Edits to a nanobody modelled against methylmalonyl-CoA epimerase

Target, methylmalonyl-CoA epimerase from the TACK group: MDLSHINQVYYIISQIFIALHLFYIMMSDYRIIGLEEVVIAVKDVSKAGKFFSEVLGINFNYSWILEHEGIKILSSKLDDTQFQLMEPISEESTVYKFIMKRGEGIHHIAFRVEGLENLINRLRDLGIRIIPDKPVKIRNPHGEGWLKYIFIHPKDAYGTLIEFIEYSDE

Starting nanobody, numbered sequentially along the chain: QVQLVESGGGLVQAGGSLRLSCAASGFIFGRNSIAWYRQAPGKEREWVAAINLFDGSTKYADSVKGRFTISRDNAKNTVYLQMNSLKPEDTAVYYCYVAPPGEYWGQGTQVTVSA

Folding the sequences together gives this model.
Amino acid sequence: MDLSHINQVYYIISQIFIALHLFYIMMSDYRIIGLEEVVIAVKDVSKAGKFFSEVLGINFNYSWILEHEGIKILSSKLDDTQFQLMEPISEESTVYKFIMKRGEGIHHIAFRVEGLENLINRLRDLGIRIIPDKPVKIRNPHGEGWLKYIFIHPKDAYGTLIEFIEYSDE
Amino acid sequence: QVQLVESGGGLVQAGGSLRLSCAASGFIFGRNSIAWYRQAPGKEREWVAAINLFDGSTKYADSVKGRFTISRDNAKNTVYLQMNSLKPEDTAVYYCYVAPPGEYWGQGTQVTVSA
Repeated sequence: MDLSHINQVYYIISQIFIALHLFYIMMSDYRIIGLEEVVIAVKDVSKAGKFFSEVLGINFNYSWILEHEGIKILSSKLDDTQFQLMEPISEESTVYKFIMKRGEGIHHIAFRVEGLENLINRLRDLGIRIIPDKPVKIRNPHGEGWLKYIFIHPKDAYGTLIEFIEYSDE
Repeated sequence: QVQLVESGGGLVQAGGSLRLSCAASGFIFGRNSIAWYRQAPGKEREWVAAINLFDGSTKYADSVKGRFTISRDNAKNTVYLQMNSLKPEDTAVYYCYVAPPGEYWGQGTQVTVSA
């Protein structure tokens, strides 16, 4: 078998693989279309912010101090992903309780999805706990329209609080 | 707990200006944007503008672009809606809105624009 035939076979196999991948995606009643949020709980946003900016090169474009809520926030948008550091300065904060129990680290991540209801059906079929039991539909806080969201219980997601968000016009 | 308090509404002649304030507290993560909505008598509540508290980006309804500016005070948990070139159709109760898990609305502030 010469090199020309081997290259043709390899090309055909790669095209079949691409077509099967595309067919699988089209047959899916849902898909993840992006990473919406990554939120990191930290003890000190100033120190963590310096690490991420000076060592890793992440430019934090925005900072908030919500003194009466007991939270300091440092935020960057990496492409379409909101990358956030949160420092609790109130012991009543769920972020404080998270750090006391789990230490500093990823508090949660959120995926942007299409076909959220079908994803939920799949999760239920697999016995994965969702929170709340049905998706919550609310007005889009970031703009016009609506969003639906749901969480996976961390015990069923390798210790990670995972959110799924679907935006819609109606 | 999440609390929203609007202020700055009132009566103004067409072409005038008002500045609304929204003092927000008690939310911590997730969908941390503050939006303004308005509701005219007999109509459904409509979105006006939003500001993302983490990156400061802003969005506006087409009906208010170029006339309204949403902003915030870095030292306070306060968001402002500067409303210029007001029209009678801007007459409504204006509400703050945030959506950490759940939905939270302020009590509203009345804006009345006379012809």

All structures and changes in binding described here were computed, and none was measured.

(1) The first edit was A50->W, in CDR2 of the nanobody, where alanine lay against H142 in a target loop. Predicted binding was much weaker, so the starting design remained the parent, the best design so far and the basis for the next. The variant could not be placed reliably on the target. The indole ring probably needed more room than the loop allowed.

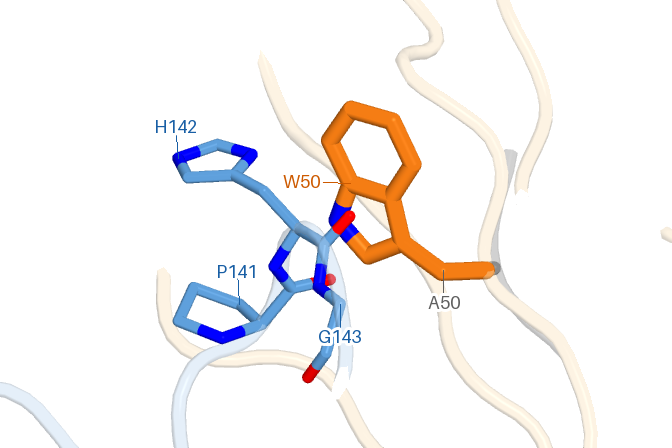
A50->W near target P141, H142 and G143, with the old side chain in gray, the new one in orange and target residues in blue. These views use one predicted model apiece and draw its polar contacts as dashes; the text counts only contacts that most of the models share.

(2) This design combined G26->N, I28->L and F29->L in CDR1 with L53->T in CDR2. In the parent, the G26 backbone hydrogen-bonded to target E69, I28 touched target I71, F29 rested on target M86, H107 and H108, and L53 met target W64. The edits were expected to reduce affinity greatly and were dropped. No dependable complex emerged. Losing the aromatic ring at position 29 may have mattered, but no edit was tested alone.

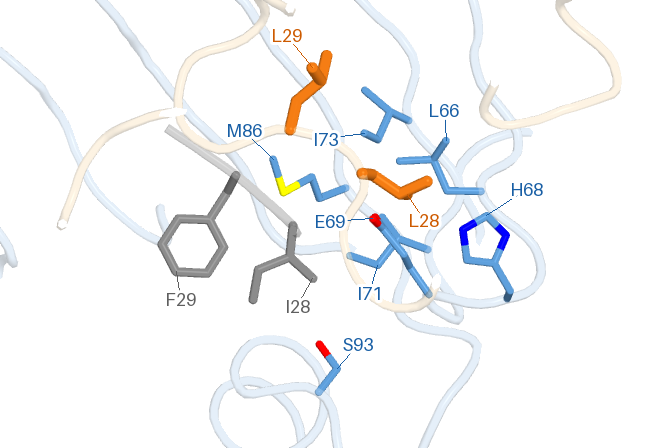
I28->L and F29->L near target L66, I71, I73 and M86.

(3) S33->T in CDR1 was paired with L53->F. The serine had contacted target P141 and H142, hydrogen-bonding to the latter, while the leucine had leaned on target W64. The design was less likely to bind, by the model, and the parent was retained. Its binding geometry was uncertain. Threonine keeps the hydroxyl but adds a methyl group that might crowd the loop, although the larger ring at position 53 could equally have been responsible.

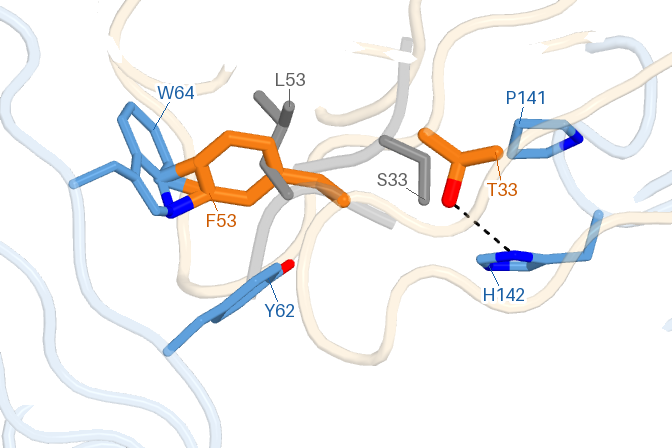
S33->T and L53->F near target Y62, W64, P141 and H142.

(4) Both edits, L53->T and D55->T, fell in CDR2. Nanobody L53 had covered target W64, whereas D55 only grazed target Y62, S75 and K77. The pair was predicted to bind more weakly and was not kept. Without a reliable complex, the cause remained open: the edits removed both nonpolar surface beside a tryptophan and a negative charge near a lysine.

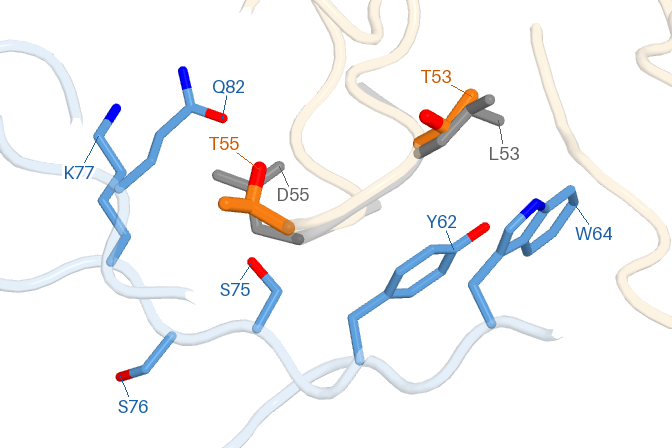
D55->T and L53->T near target Y62, W64, S75 and K77.

(5) G102->L replaced a CDR3 glycine whose backbone hydrogen-bonded to target Y149. This design was far inferior by the score and was discarded. The model did not settle on a binding mode. Glycine can adopt backbone angles that are costly for other residues, so leucine may have distorted CDR3 or simply lacked space.

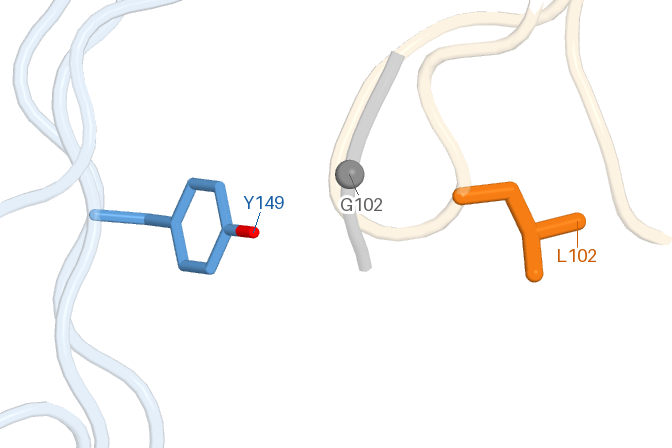
G102->L near target Y149.

(6) F54->L altered a CDR2 residue that lay on target strand residues I73, S75 and Q84, with a backbone hydrogen bond to S75. The edit was expected to enhance affinity, and the design became the parent. L54 sat against target Y62, S75 and Q82. In CDR1, F27 reached target L66, I28 moved from target I71 to W64, and the G30 backbone bonded to target Q82, while the backbone bonds from G26 and F27 to target E69 were lost. The smaller, still nonpolar side chain probably let both loops settle more comfortably on the strands.

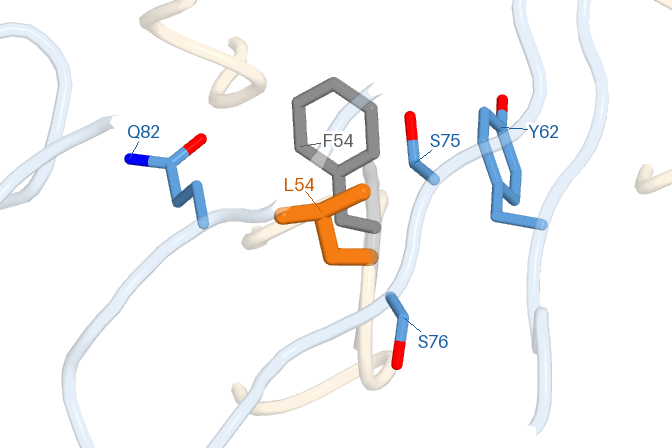
F54->L near target Y62, S75, S76 and Q82.

(7) The next design carried S33->T, L53->W, L54->F and P101->F. Nanobody S33 had hydrogen-bonded to target H142, L53 had touched target Y62 and W64, and L54 had met target Y62, S75 and Q82. P101, in CDR3, only brushed target Y149. Predicted binding was far weaker, and the parent stood. No trustworthy complex was obtained. Reversing the favorable edit at position 54 plausibly contributed, but every edit added bulk and their effects could not be separated.

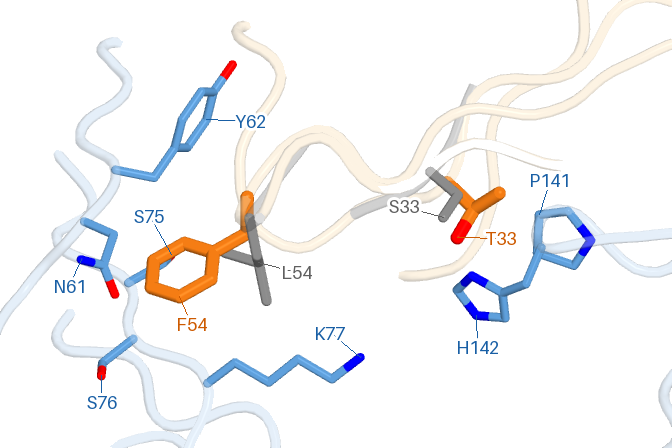
L54->F and S33->T near target Y62, S75, K77, P141 and H142.

(8) G26->R and F27->M were combined with A50->I and G102->F. In the parent, G26 skimmed target L66 and E69, F27 lay against both, A50 touched target H142, and the G102 backbone bonded to target Y149. The design was much less likely to bind, by the model, and was set aside. Its placement was unresolved. Enlarging either A50 or G102 alone had already been unfavorable, so either could account for the result.

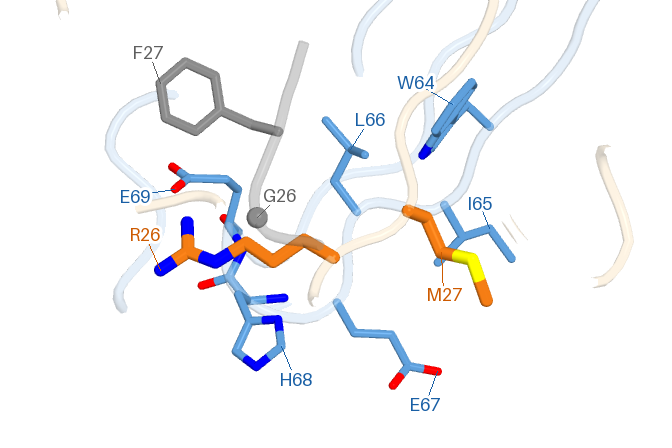
F27->M and G26->R near target W64, L66, H68 and E69.

(9) G30->F, N32->G and S33->G in CDR1 accompanied P100->G in CDR3. The G30 backbone and N32 had hydrogen-bonded to target Q82 and Q84, S33 had bonded to target H142, and P100 had no stable contact. The design was predicted to bind far more tightly and became the parent, with all its edits. The nanobody shifted, placing F30 on target L66 and leaving the new glycines only marginally in contact. The R31 backbone now bonded to target H142, E103 formed a salt bridge with target R139, and the backbone bond to target Y149 passed from G102 to P101. Nanobody I28 left target W64, and Y97 lost its packing on target P141. The glycines may have given the loops space and freedom to reseat, although no single edit could be credited.

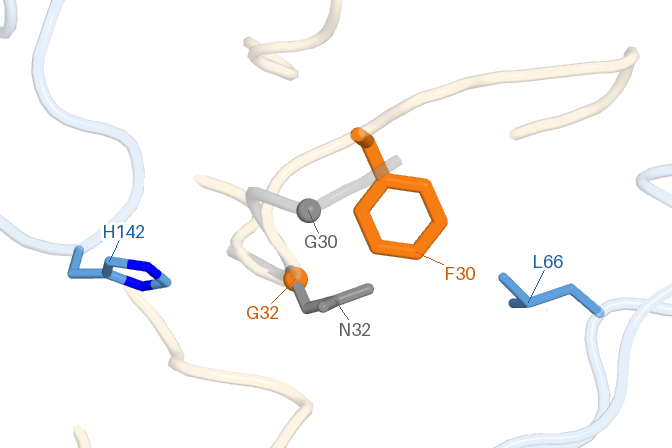
G30->F and N32->G near target L66 and H142.

(10) This design introduced G26->A, L54->I, A99->V and E103->R. Nanobody G26 had only a faint contact with target E69, L54 touched target Y62 and Q82 and bonded through its backbone to S75, and A99 rested on target P141. E103 lay on target I138 and held R139 through a salt bridge and a hydrogen bond to its backbone. The edits were expected to reduce affinity sharply, and none was kept. The complex was poorly defined. Putting arginine opposite R139 would turn attraction into repulsion, a likely but unisolated cause.

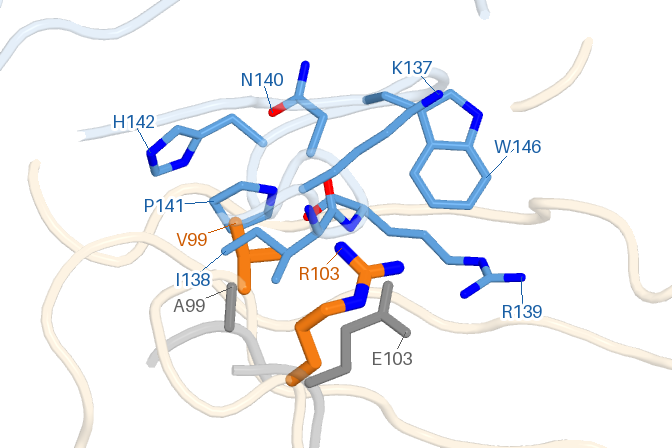
A99->V and E103->R near target I138, R139, P141 and H142.

(11) I28->H changed a CDR1 residue that by then had no persistent target contact. Predicted binding was essentially unchanged, and the parent was retained. The histidine only grazed target I71; elsewhere, nanobody D55 gained contact with target Y62 and R31 lost contact with target L147. In this orientation, position 28 was probably too peripheral for its polarity to matter much.

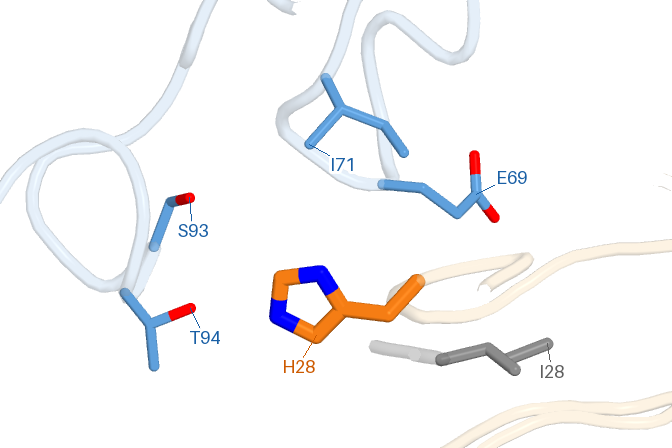
I28->H near target E69, I71, S93 and T94.

(12) A50->Q was paired with G100->K. The alanine still abutted target H142, and the glycine lightly touched target I138 and Y149. The design was far inferior by the score and was dropped. It had no convincing placement on the target. The lysine's share was unknown, but aromatic, branched and polar replacements of A50 had now all appeared in much poorer designs, suggesting a limit on size.

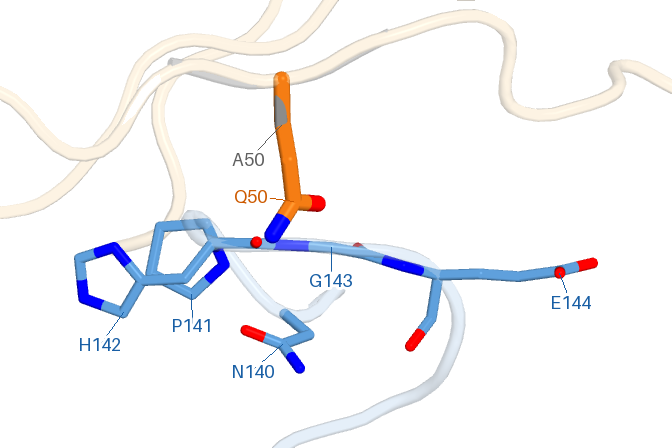
A50->Q near target N140, P141, H142, G143 and E144.

(13) I28->V was combined with G56->R in CDR2. The isoleucine had no lasting contact, and the glycine merely approached target Y62. The design was about as likely to bind as the parent, by the model, and was not adopted. V28 brushed target L66 and E69, while R56 lay against target Y62 and hydrogen-bonded to it. These added contacts brought no net gain, perhaps because immobilizing and partly desolvating an arginine carries a cost.

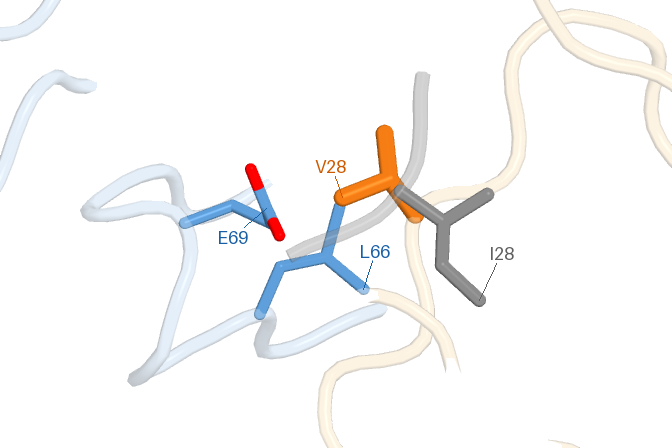
I28->V near target L66 and E69.

(14) F30->W enlarged the CDR1 ring that rested on target L66. The edit was expected to leave affinity about the same, so phenylalanine stayed. The tryptophan made no consistent target contact, which suggested that the contact with L66 had contributed little.

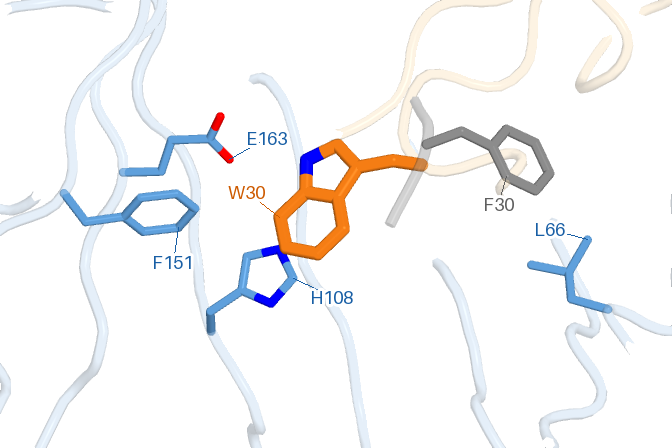
F30->W near target L66, H108, F151 and E163.

(15) F27->Y and G100->T altered lightly engaged residues, with F27 at the edge of target E69 and G100 just reaching target I138 and Y149. The design was predicted to bind more weakly, and both edits were discarded. Y27 lay on target H68 and E69, and R31 gained contact with target I165. However, T100 had no stable contact, and neighboring P101 lost its backbone bond to target Y149. A branched residue may have disturbed CDR3, though the tyrosine's effect was not separated.

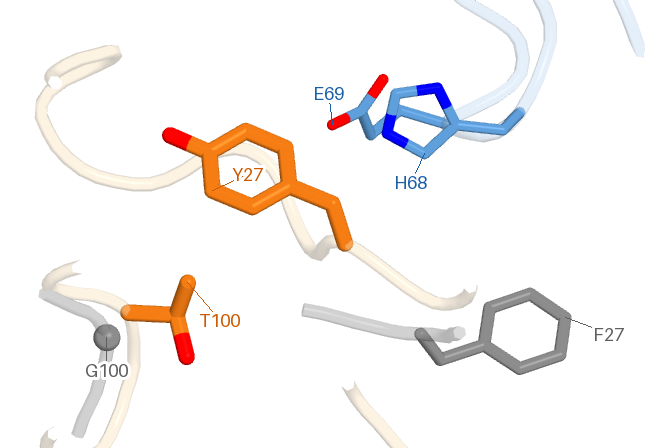
F27->Y and G100->T, with target H68 and E69.

(16) I34->M in CDR1 was paired with P101->F in CDR3. The isoleucine had only grazed target P141, and the proline had bonded to target Y149 through its backbone. Predicted binding was stronger, and both edits were carried forward. M34 remained marginal, whereas F101 kept the backbone bond and nestled against target H107, H108, Y149 and F151. The nanobody shifted again, bringing I28 onto target I89 and F29 onto target E37 and V39, while L53 left target W64. The new ring among aromatic residues was the likelier source of the gain, although it was not isolated. P101->F had also appeared in the much poorer design 7, with different companion edits and before the loops acquired their new glycines.

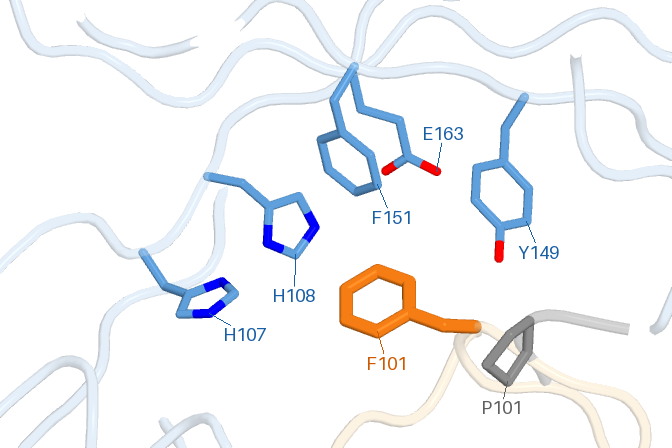
P101->F near target H107, H108, Y149, F151 and E163.

Design 16 was the best overall and was predicted to bind far more tightly than the starting nanobody, with a confidently modelled interface. It carried G30->F, N32->G, S33->G, I34->M, F54->L, P100->G and P101->F.

Final nanobody: QVQLVESGGGLVQAGGSLRLSCAASGFIFFRGGMAWYRQAPGKEREWVAAINLLDGSTKYADSVKGRFTISRDNAKNTVYLQMNSLKPEDTAVYYCYVAGFGEYWGQGTQVTVSA

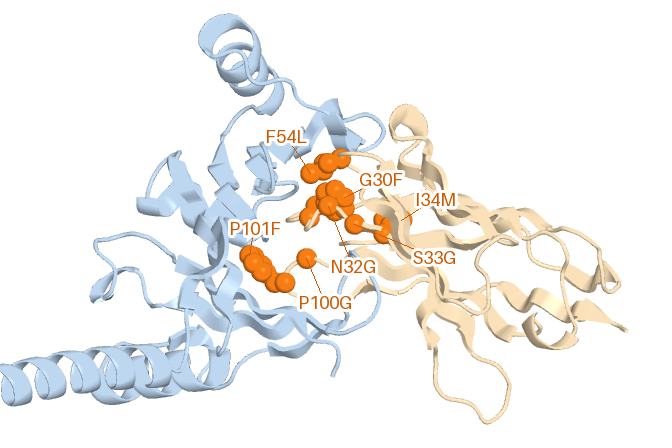
The whole final complex, with the target in pale blue, the nanobody in pale orange and side chains differing from the start as orange spheres.

The predictions favored a binder that enclosed the target stretch from I138 to E144. Nanobody Y37, Y97 and W105 lay against target R139, W47 covered target G143 and E144, and small A50 and A99 fitted beside target H142 and P141, respectively. Charges were complementary, with nanobody E103 facing target R139, R31 facing target E37 and E163, and D55 facing target K77. Aromatic rings occupied the target strands: F101 by H107, H108, Y149 and F151, F29 by E37, V39 and H108, F27 on W64 and F30 on Y62. Many of these residues were never varied alone, so their roles were inferred from contacts.

The clearest preferences, from single edits, were for alanine over tryptophan at nanobody position 50, glycine over leucine at 102 and leucine over phenylalanine at 54. Glycines at 32, 33 and 100 were favored only as a group with F30, while positions 28, 30 and 56 tolerated the later substitutions without benefit. The predictions argued against added bulk at 50 and 102 and, less directly, against threonine at 33, replacing L53 or G100, and a positive charge opposite target R139.